# Designing an antibody against a RelE/StbE toxin

The target is a RelE/StbE family addiction module toxin from Parabacteroides.

Target sequence: MEYIVKWMPIAQLDLEDIYQFYLSKSEQVANDIWNRLLESADPLKIFAYAGPVEPLLANREKEYHSLVVEKHFKLIYYIEGNNVRITAVWDIRRDPEYLKYSIK

Starting antibody Fv, numbered sequentially along each chain: VH: EVQLVESGGGLVQPGRSLRLSCTASGFTFKIAWMSWVRQAPGKGLEWVAEIQGKSLGGHTEYAESVKGRFTISRDDSKSIVYLQMNSLRTEDTALYYCTRLVTATRTPSSYTYVYEWVWGKGTTVTVSS VL: DIQMTQSPSSVSASVGDRVTITCRASQSVDDELNWYQQKPGKAPKLLIYAADDLASGVPSRFSGSGSGTDFTLTISSLQPEDFASYFCQQLYDNPYTFGGGTKVEME

Predicted starting complex, target first:
């Protein structure tokens, strides 16, 4: 069965923030990063469990998974029925407390 | 600064069509998802439609009350979002807002993202015989 | 679409009263639920996000609670500036639907 990948509002805003950061340096780099982040989610339509359980969120009610993208970004997601819900795009160079408090 | 300016409202008869426009500025429009929300006189807000940026697939969603009659679209080169309203009914009478979701200032103690909507001033659609 | 059913549709109250407004979702929206205040002719103002977190600059007399399908906005001691319409919005699934609103009016 094919999963439906849904970018939750916070995750889309994360993408926009990342885009704006790179846009200040180069529009081509910003466009490239944007496209690669989006494309990285496509395999989850088939292989929803490809990302391991996210250790920083292991104590949560939802089972969060993560997928590393472009060396230092993670897609944070959980699976609900046939939906893959991407809840954050996290820069792993940032304080991990930020991620823990931004996800319930 | 983000600005949204709606236009194209007016008085129309039931069964006719009208196209609303929303001109956006102050952000990278092509990657943003945009929405239309309406408010009938003396009533609450009703979500009408949304459209994601084309790089997210350009997916659209509609409220059941307008599905099949309204079409949301975008022109990224002009930074305009449209709402094509066909087969208008009297219950479509409302002030129509163009909106976009943005992040707000986080509280330092929670590190939680806060959603805020940026609203235009709205454009009035009156459907009357 | 996820339907958001809000009650009551209106409430008459006096300054100092405790006001409680409820919002019920047709399916679980986890904690992805915002509360807004709207005065006539103004854009909505965010009060509560993530069901129970107070937005910046919002007085502590406002509080939110709930998760899943049932949510509550409480104004512990109504002030003159609190006479307005209030509504919930779920941000769990598109379209991000609103409740029908609750008008809080002076008795």
């Amino acid at each position: 069965m094919e999963y439906i990948v849904k970018w939750m509002p916070i995750a889309q805003l994360d993408l926009e923030d990342i885009y704006q950061f790179y846009l200040s340096k180069s529009e081509q780099v910003a466009n490239d990063i944007w496209n690669r982040l989006l494309e990285s989610a496509d395999p989850l339509k088939i292989f929803a469990y490809a990302g391991p359980v996210e250790p920083l969120l292991a104590n949560r009610e939802k089972e969060y998974h993560s997928l590393v993208v472009e060396k230092h970004f993670k897609l944070i997601y959980y699976i609900e029925g046939n939906n893959v819900r991407i809840t954050a795009v996290w820069d792993i160079r940032r304080d991990p407390e930020y991620l823990k408090y931004s996800i319930k | 600064e983000v600005q949204l300016v709606e236009s194209g409202g007016g008085l129309v008869q039931p069964g006719r069509s009208l196209r609303l426009s929303c001109t956006a500025s102050g952000f990278t429009f092509k990657i943003a998802w945009m929405s239309w929300v309406r408010q009938a006189p003396g009533k609450g807000l009703e979500w009408v439609a949304e459209i994601q940026g084309k790089s997210l697939g350009g997916h659209t969603e509609y409220a059941e009350s307008v599905k099949g009659r309204f079409t949301i679209s975008r022109d990224d080169s002009k930074s305009i979002v449209y709402l094509q309203m066909n087969s208008l009914r009297t219950e479509d009478t409302a002030l129509y807002y163009c909106t976009r979701l943005v992040t707000a200032t986080r509280t330092p103690s929670s590190y939680t993202y806060v959603y805020e909507w940026v609203w235009g001033k709205g454009t009035t659609v009156t459907v009357s015989s | 679409d996820i339907q958001m059913t809000q009650s009551p549709s209106s409430v008459s109250a006096s300054v100092g009263d405790r006001v409680t407004i409820t919002c019920r979702a047709s399916q679980s929206v986890d904690d992805e639920l915002n509360w807004y205040q709207q005065k006539p002719g103004k854009a909505p103002k965010l009060l509560i996000y993530a069901a129970d977190d107070l937005a910046s600059g919002v007085p502590s007399r406002f509080s939110g609670s709930g998760s899943g399908t049932d949510f509550t906005l409480t104004i512990s001691s109504l002030q003159p500036e609190d006479f307005a319409s209030y509504f919930c919005q779920q941000l769990y699934d598109n379209p991000y639907t609103f409740g029908g609103g609750t008008k809080v009016e002076m008795e």

All structures and effects on binding described here are computed predictions, not laboratory measurements.

## 1. VL E32Y

Problem: VL E32 has no steady contact with the toxin. What does tyrosine do here?

Solution: The modelled interface improves, and this mutant becomes the parent, the base for further mutations. The ring rests against toxin M8, whose nonpolar side chain probably suits it better than a carboxylate.

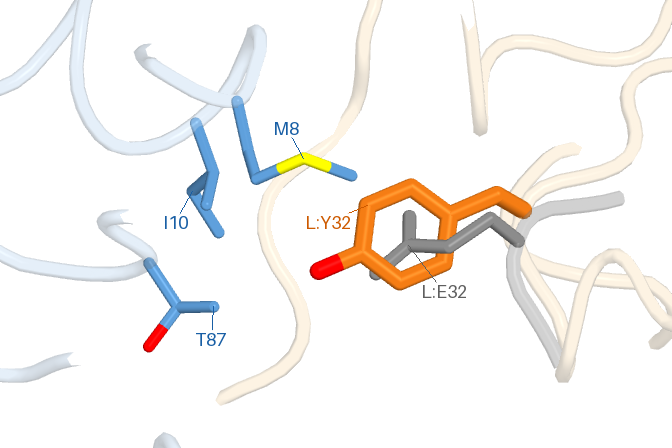
VL E32Y, with the old side chain gray, the new one orange, and toxin M8, I10 and T87 blue. Dashes in these pictures mark polar contacts in a single prediction; the text goes by what most predictions agree on, which may be fewer bonds.

## 2. VH K30F

Problem: VH K30 forms a salt bridge with toxin E27. How does phenylalanine compare?

Solution: Predicted binding is about the same, so the parent stays. Packing against toxin Y19 may simply offset the lost charge pair.

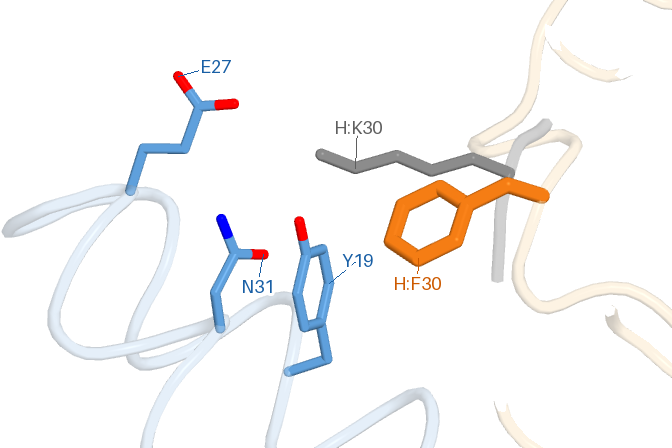
VH K30F beside toxin Y19, E27 and N31.

## 3. VH Y113V + VL D30K + VL D31E + VL D93Y

Problem: VH Y113 lies against toxin I10. VL D30 pairs with toxin K62, VL D31 with toxin K104, and VL D93 with toxin K6 and R85. What if all four change?

Solution: The combination is computed to be unfavorable and is dropped. The antibody shifts, and although VL K30 finds toxin E61, the original salt bridges and I10 packing disappear. Poorer charge matching is plausible, but no mutation is isolated.

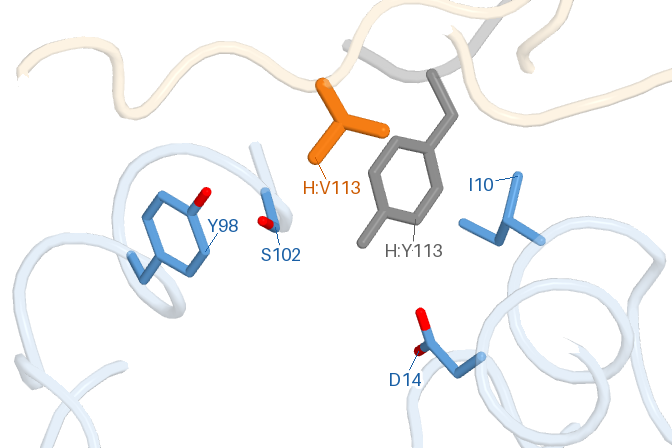
VH Y113V near toxin I10, D14, Y98 and S102.

## 4. VH Y111R

Problem: VH Y111 sits against toxin Y98 and Y101. What happens with arginine?

Solution: The prediction hardly moves, and the parent stands. Arginine keeps the Y101 contact, perhaps because its flat guanidinium group can also lie against a ring.

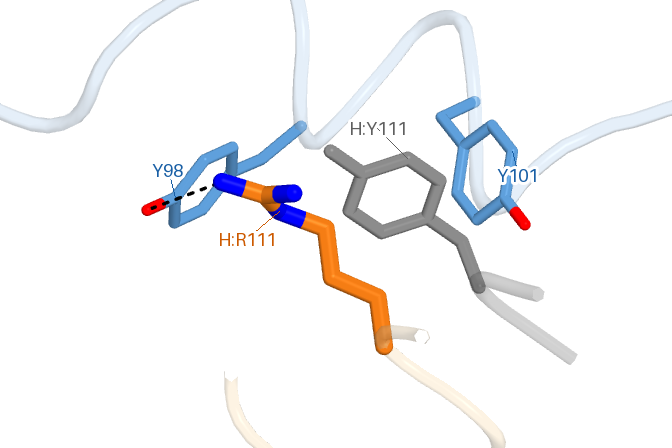
VH Y111R with toxin Y98 and Y101, the parent overlaid on the new pose.

## 5. VH T103F

Problem: VH T103 only grazes toxin L13 and D17. Does a larger side chain matter?

Solution: The mutation is computed to be neutral and is not kept. Phenylalanine presses against both residues, so added contact alone does not explain the outcome.

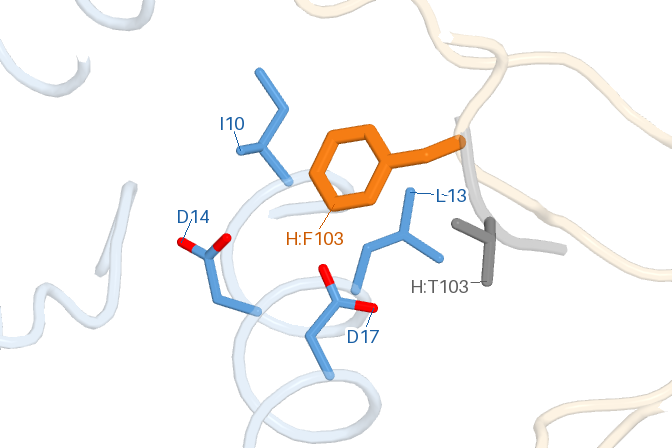
VH T103F among toxin I10, L13, D14 and D17.

## 6. VH I31L + VH A32S + VH Y111L + VL D93S

Problem: VH I31 contacts toxin E16, Y19 and W34, and VH A32 brushes E16. VH Y111 meets toxin Y98 and Y101, while VL D93 pairs with toxin K6 and R85. What follows from replacing them together?

Solution: The modelled interface deteriorates sharply, and the mutant is discarded. No reliable binding arrangement emerges, so neither new contacts nor a single cause can be identified.

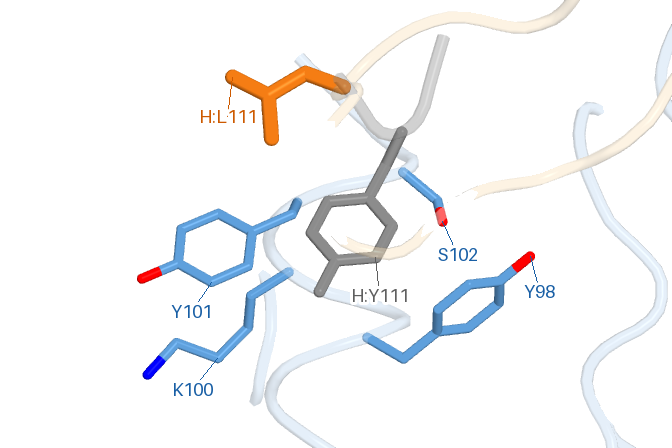
VH Y111L overlaid on the parent's pose, near toxin Y98, K100, Y101 and S102.

## 7. VH Y113R + VL L91Y

Problem: VH Y113 leans on toxin I10, and VL L91 skims toxin M8 and P9. How do arginine and tyrosine fare?

Solution: The pair is predicted to improve binding and joins the parent. VH R113 forms a salt bridge with toxin D14, VL Y91 covers toxin P9, and VH R106 pairs with toxin D17, though it also nears the like-charged toxin R94. Both charge matching and ring-on-proline packing may contribute.

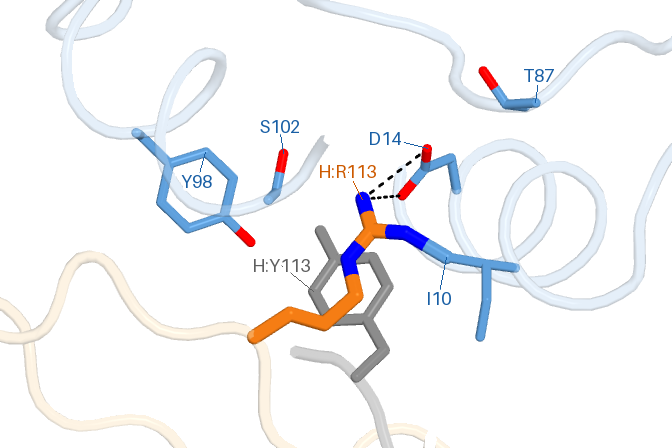
VH Y113R near toxin I10, D14 and Y98.

## 8. VH S55Q

Problem: VH S55 touches and hydrogen-bonds to toxin W34. What does the longer glutamine change?

Solution: Little changes in predicted binding, so serine stays. Glutamine still meets W34, now with a backbone hydrogen bond, apparently an even exchange.

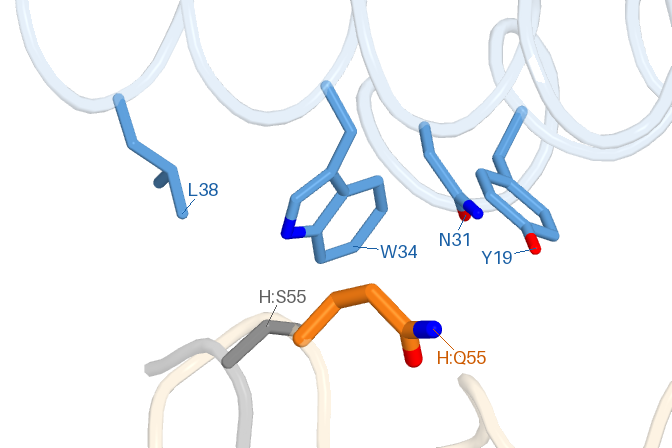
VH S55Q near toxin Y19, N31, W34 and L38.

## 9. VL Y32T + VL A50W

Problem: VL Y32 rests on toxin M8, and VL A50 has a backbone hydrogen bond with toxin K104. What if one shrinks and the other grows?

Solution: This is predicted to impair binding, and neither is kept. Tryptophan reaches toxin Y101, S102 and K104, but threonine gives up M8, VL Y91 leaves toxin P9, and VL Y92 loses a hydrogen bond to toxin R85. Those losses seem to outweigh the gain.

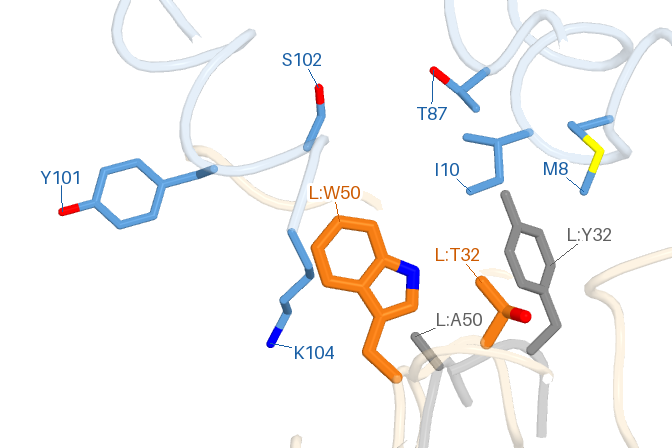
VL Y32T + VL A50W with toxin M8, I10, Y101 and K104.

## 10. VH V102W

Problem: VH V102 scarcely reaches toxin L13. What does tryptophan do?

Solution: The modelled interface holds level, and the parent is retained. Even this large ring only skims toxin L13 and E16, suggesting there is no pocket to fill.

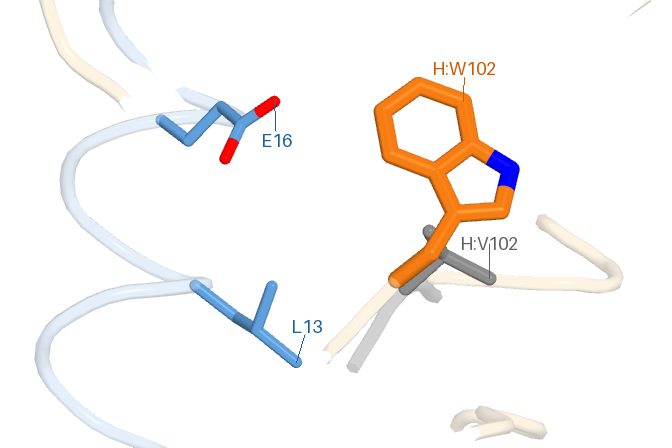
VH V102W beside toxin L13 and E16.

## 11. VH S55Q + VH T103S + VL Y32E + VL Y91W

Problem: VH S55 bonds to toxin W34, VH T103 grazes toxin L13 and D17, and VL Y32 and Y91 cover toxin M8 and P9. How does this set fare?

Solution: It is computed to be unfavorable and is set aside. The VH contacts largely persist and VL W91 meets toxin P9 and I10, but VL E32 hardly reaches M8, and VL Y92 loses a hydrogen bond to toxin R85. Undoing the first mutation is a likely, though unisolated, cause.

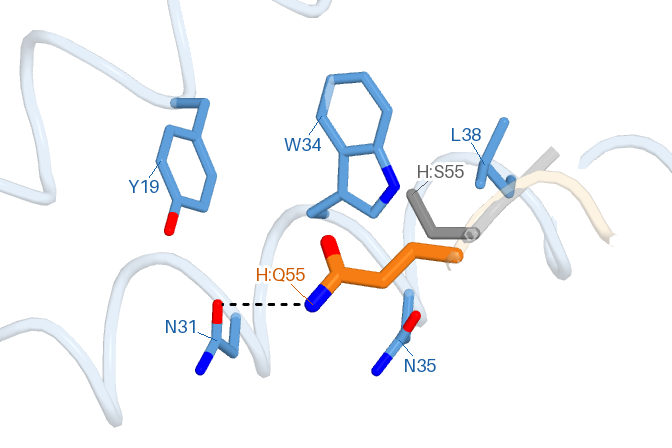
VH S55Q among toxin N31, W34, N35 and L38.

## 12. VL Y92N

Problem: VL Y92 lies against toxin M8 and R85 and hydrogen-bonds to toxin E80 and R85. How does asparagine compare?

Solution: The modelled interface deteriorates, so tyrosine stays. Asparagine retains only a glancing contact with M8 and is probably too small to span this patch.

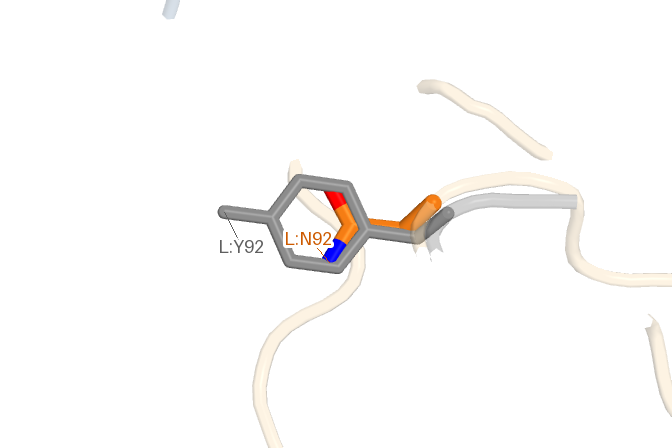
VL Y92N, with the parent overlaid on the new pose.

## 13. VH G53I

Problem: VH G53 makes no lasting toxin contact. What does adding a side chain do?

Solution: Isoleucine is computed to be favorable and enters the parent. It nestles against toxin W34 and L38, while VH W33 and L56 gain contact with toxin W7. Burying this hydrophobic patch likely outweighs losses elsewhere, including the VH K30 salt bridge.

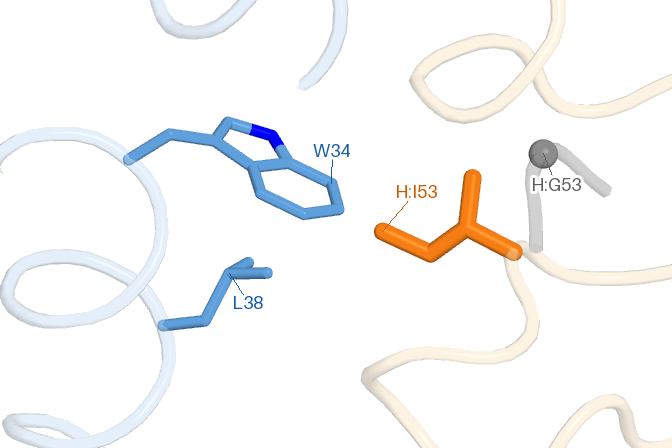
VH G53I beside toxin W34 and L38.

## 14. VL Y92F

Problem: VL Y92 now contacts toxin M8 and R85 and hydrogen-bonds to toxin Y78, E80 and R85. Does its hydroxyl matter?

Solution: Predicted binding is essentially unchanged, and the parent stays. Phenylalanine loses the hydrogen bonds but keeps the packing. Set beside the asparagine mutant, this suggests the ring matters most.

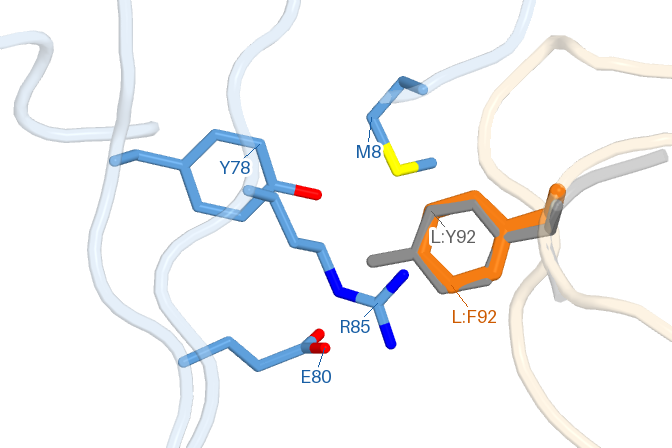
VL Y92F with toxin M8, Y78, E80 and R85.

## 15. VH S110G

Problem: VH S110 lightly touches toxin Y98. What if its side chain goes?

Solution: The computed effect is neutral, and serine is retained. Glycine merely brushes toxin R94, consistent with a peripheral position.

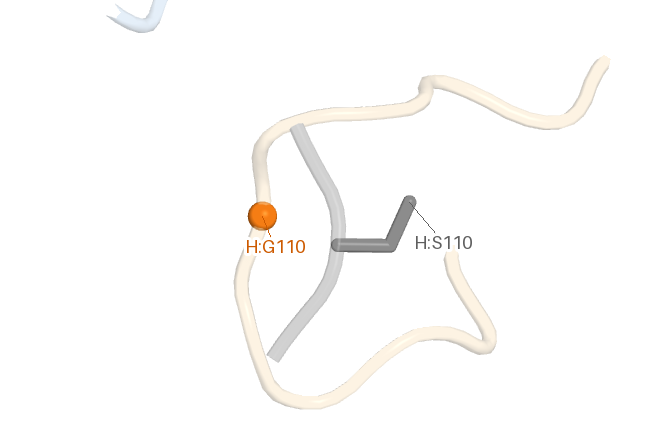
VH S110G, with the parent superimposed on the new pose.

## 16. VH K30F + VH G58S + VH T103S + VH Y115L

Problem: VH K30 contacts toxin Y19 and N31, while VH G58 has no steady partner. VH T103 grazes toxin L13 and D17, and VH Y115 covers toxin I10 and L13. What do four replacements bring?

Solution: Together they are predicted to improve binding, and all are carried forward. VH F30 lies against toxin Y19 and W34, VH S103 meets L13, VH L115 keeps I10, and VH S58 remains unengaged. Aromatic packing may help, but K30F alone is neutral in an earlier parent, so credit belongs to the set.

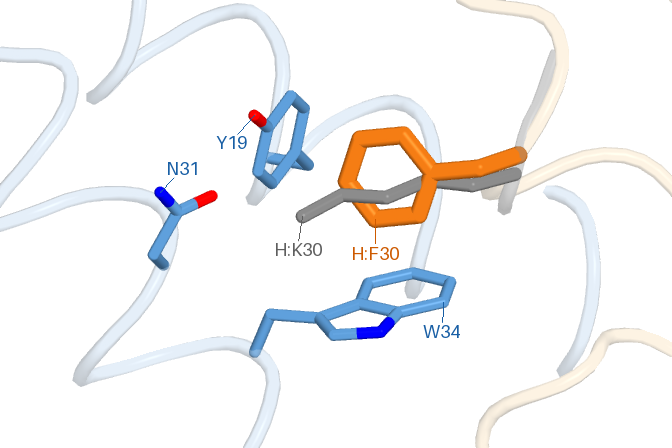
VH K30F beside toxin Y19, N31 and W34.

## 17. VH S55Q + VL Y92F

Problem: VH S55 hydrogen-bonds to toxin W34, and VL Y92 engages toxin M8, Y78, E80 and R85. What happens when both change?

Solution: The modelled interface is comparable, and the parent remains. Glutamine rests on toxin W34 and L38, and phenylalanine keeps M8 and R85, so packing may cover for the lost hydrogen bonds.

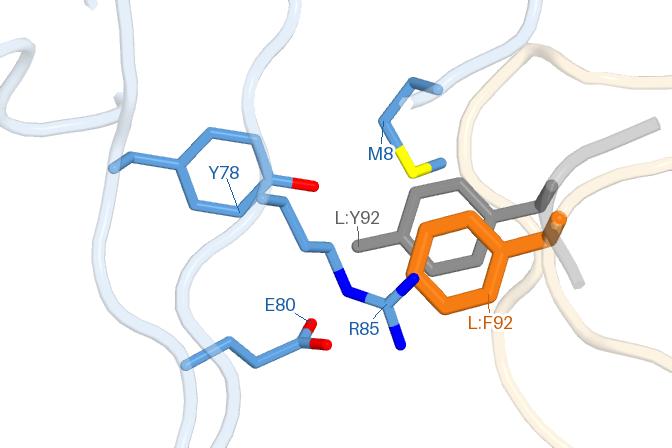
VL Y92F among toxin M8, Y78, E80 and R85.

## 18. VL L33F + VL Y92F

Problem: VL L33 has no stable toxin contact, while VL Y92 meets toxin M8, Y78, E80 and R85. What does phenylalanine do at both?

Solution: Predicted binding stays level, and neither is adopted. VL F33 remains out of contact, and VL F92 preserves the M8 and R85 packing, which again seems sufficient.

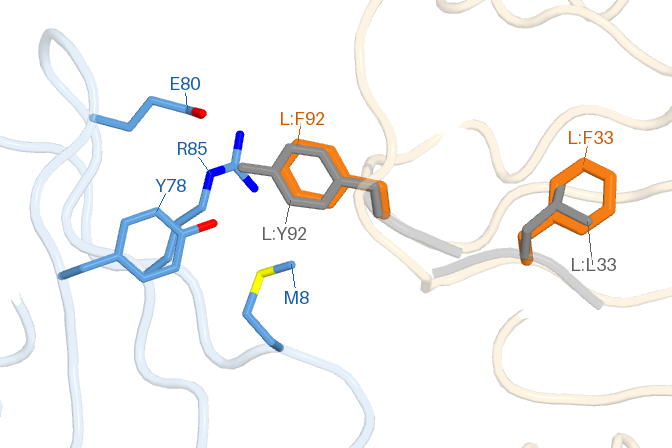
VL L33F + VL Y92F with toxin M8, Y78, E80 and R85.

## What the predictions favor

Mutant 16 is the best overall, with a modelled interface far better than the starting one. It carries VH K30F + G53I + G58S + T103S + Y113R + Y115L and VL E32Y + L91Y.

Final sequence: VH: EVQLVESGGGLVQPGRSLRLSCTASGFTFFIAWMSWVRQAPGKGLEWVAEIQIKSLGSHTEYAESVKGRFTISRDDSKSIVYLQMNSLRTEDTALYYCTRLVSATRTPSSYTRVLEWVWGKGTTVTVSS VL: DIQMTQSPSSVSASVGDRVTITCRASQSVDDYLNWYQQKPGKAPKLLIYAADDLASGVPSRFSGSGSGTDFTLTISSLQPEDFASYFCQQYYDNPYTFGGGTKVEME

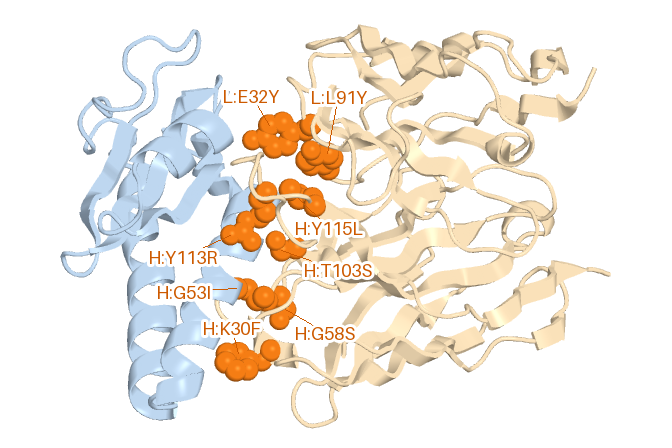
The final complex, with the toxin pale blue, the antibody pale orange and mutated side chains as orange spheres.

The predictions favor covering two nonpolar toxin patches. Around toxin W7, Y19, W34 and L38, that means hydrophobic side chains at VH 30, 31, 33, 53 and 56, with VH I53 the clearest single gain. Over toxin M8 and P9, it means aromatic rings at VL 32, 91 and 92, where the last can be tyrosine or phenylalanine.

Matching charges complete the modelled interface: VH R100 and R113 face toxin D14, E16 and D17, while aspartates at VL 30, 31, 52 and 93 face toxin K6, K62, R85 and K104.

The predictions argue against small or charged replacements for the VL 32 and 92 rings, and against changing several established contacts at once when VL D93 is among them. Extra bulk at VH 102 or 103 brings no computed benefit.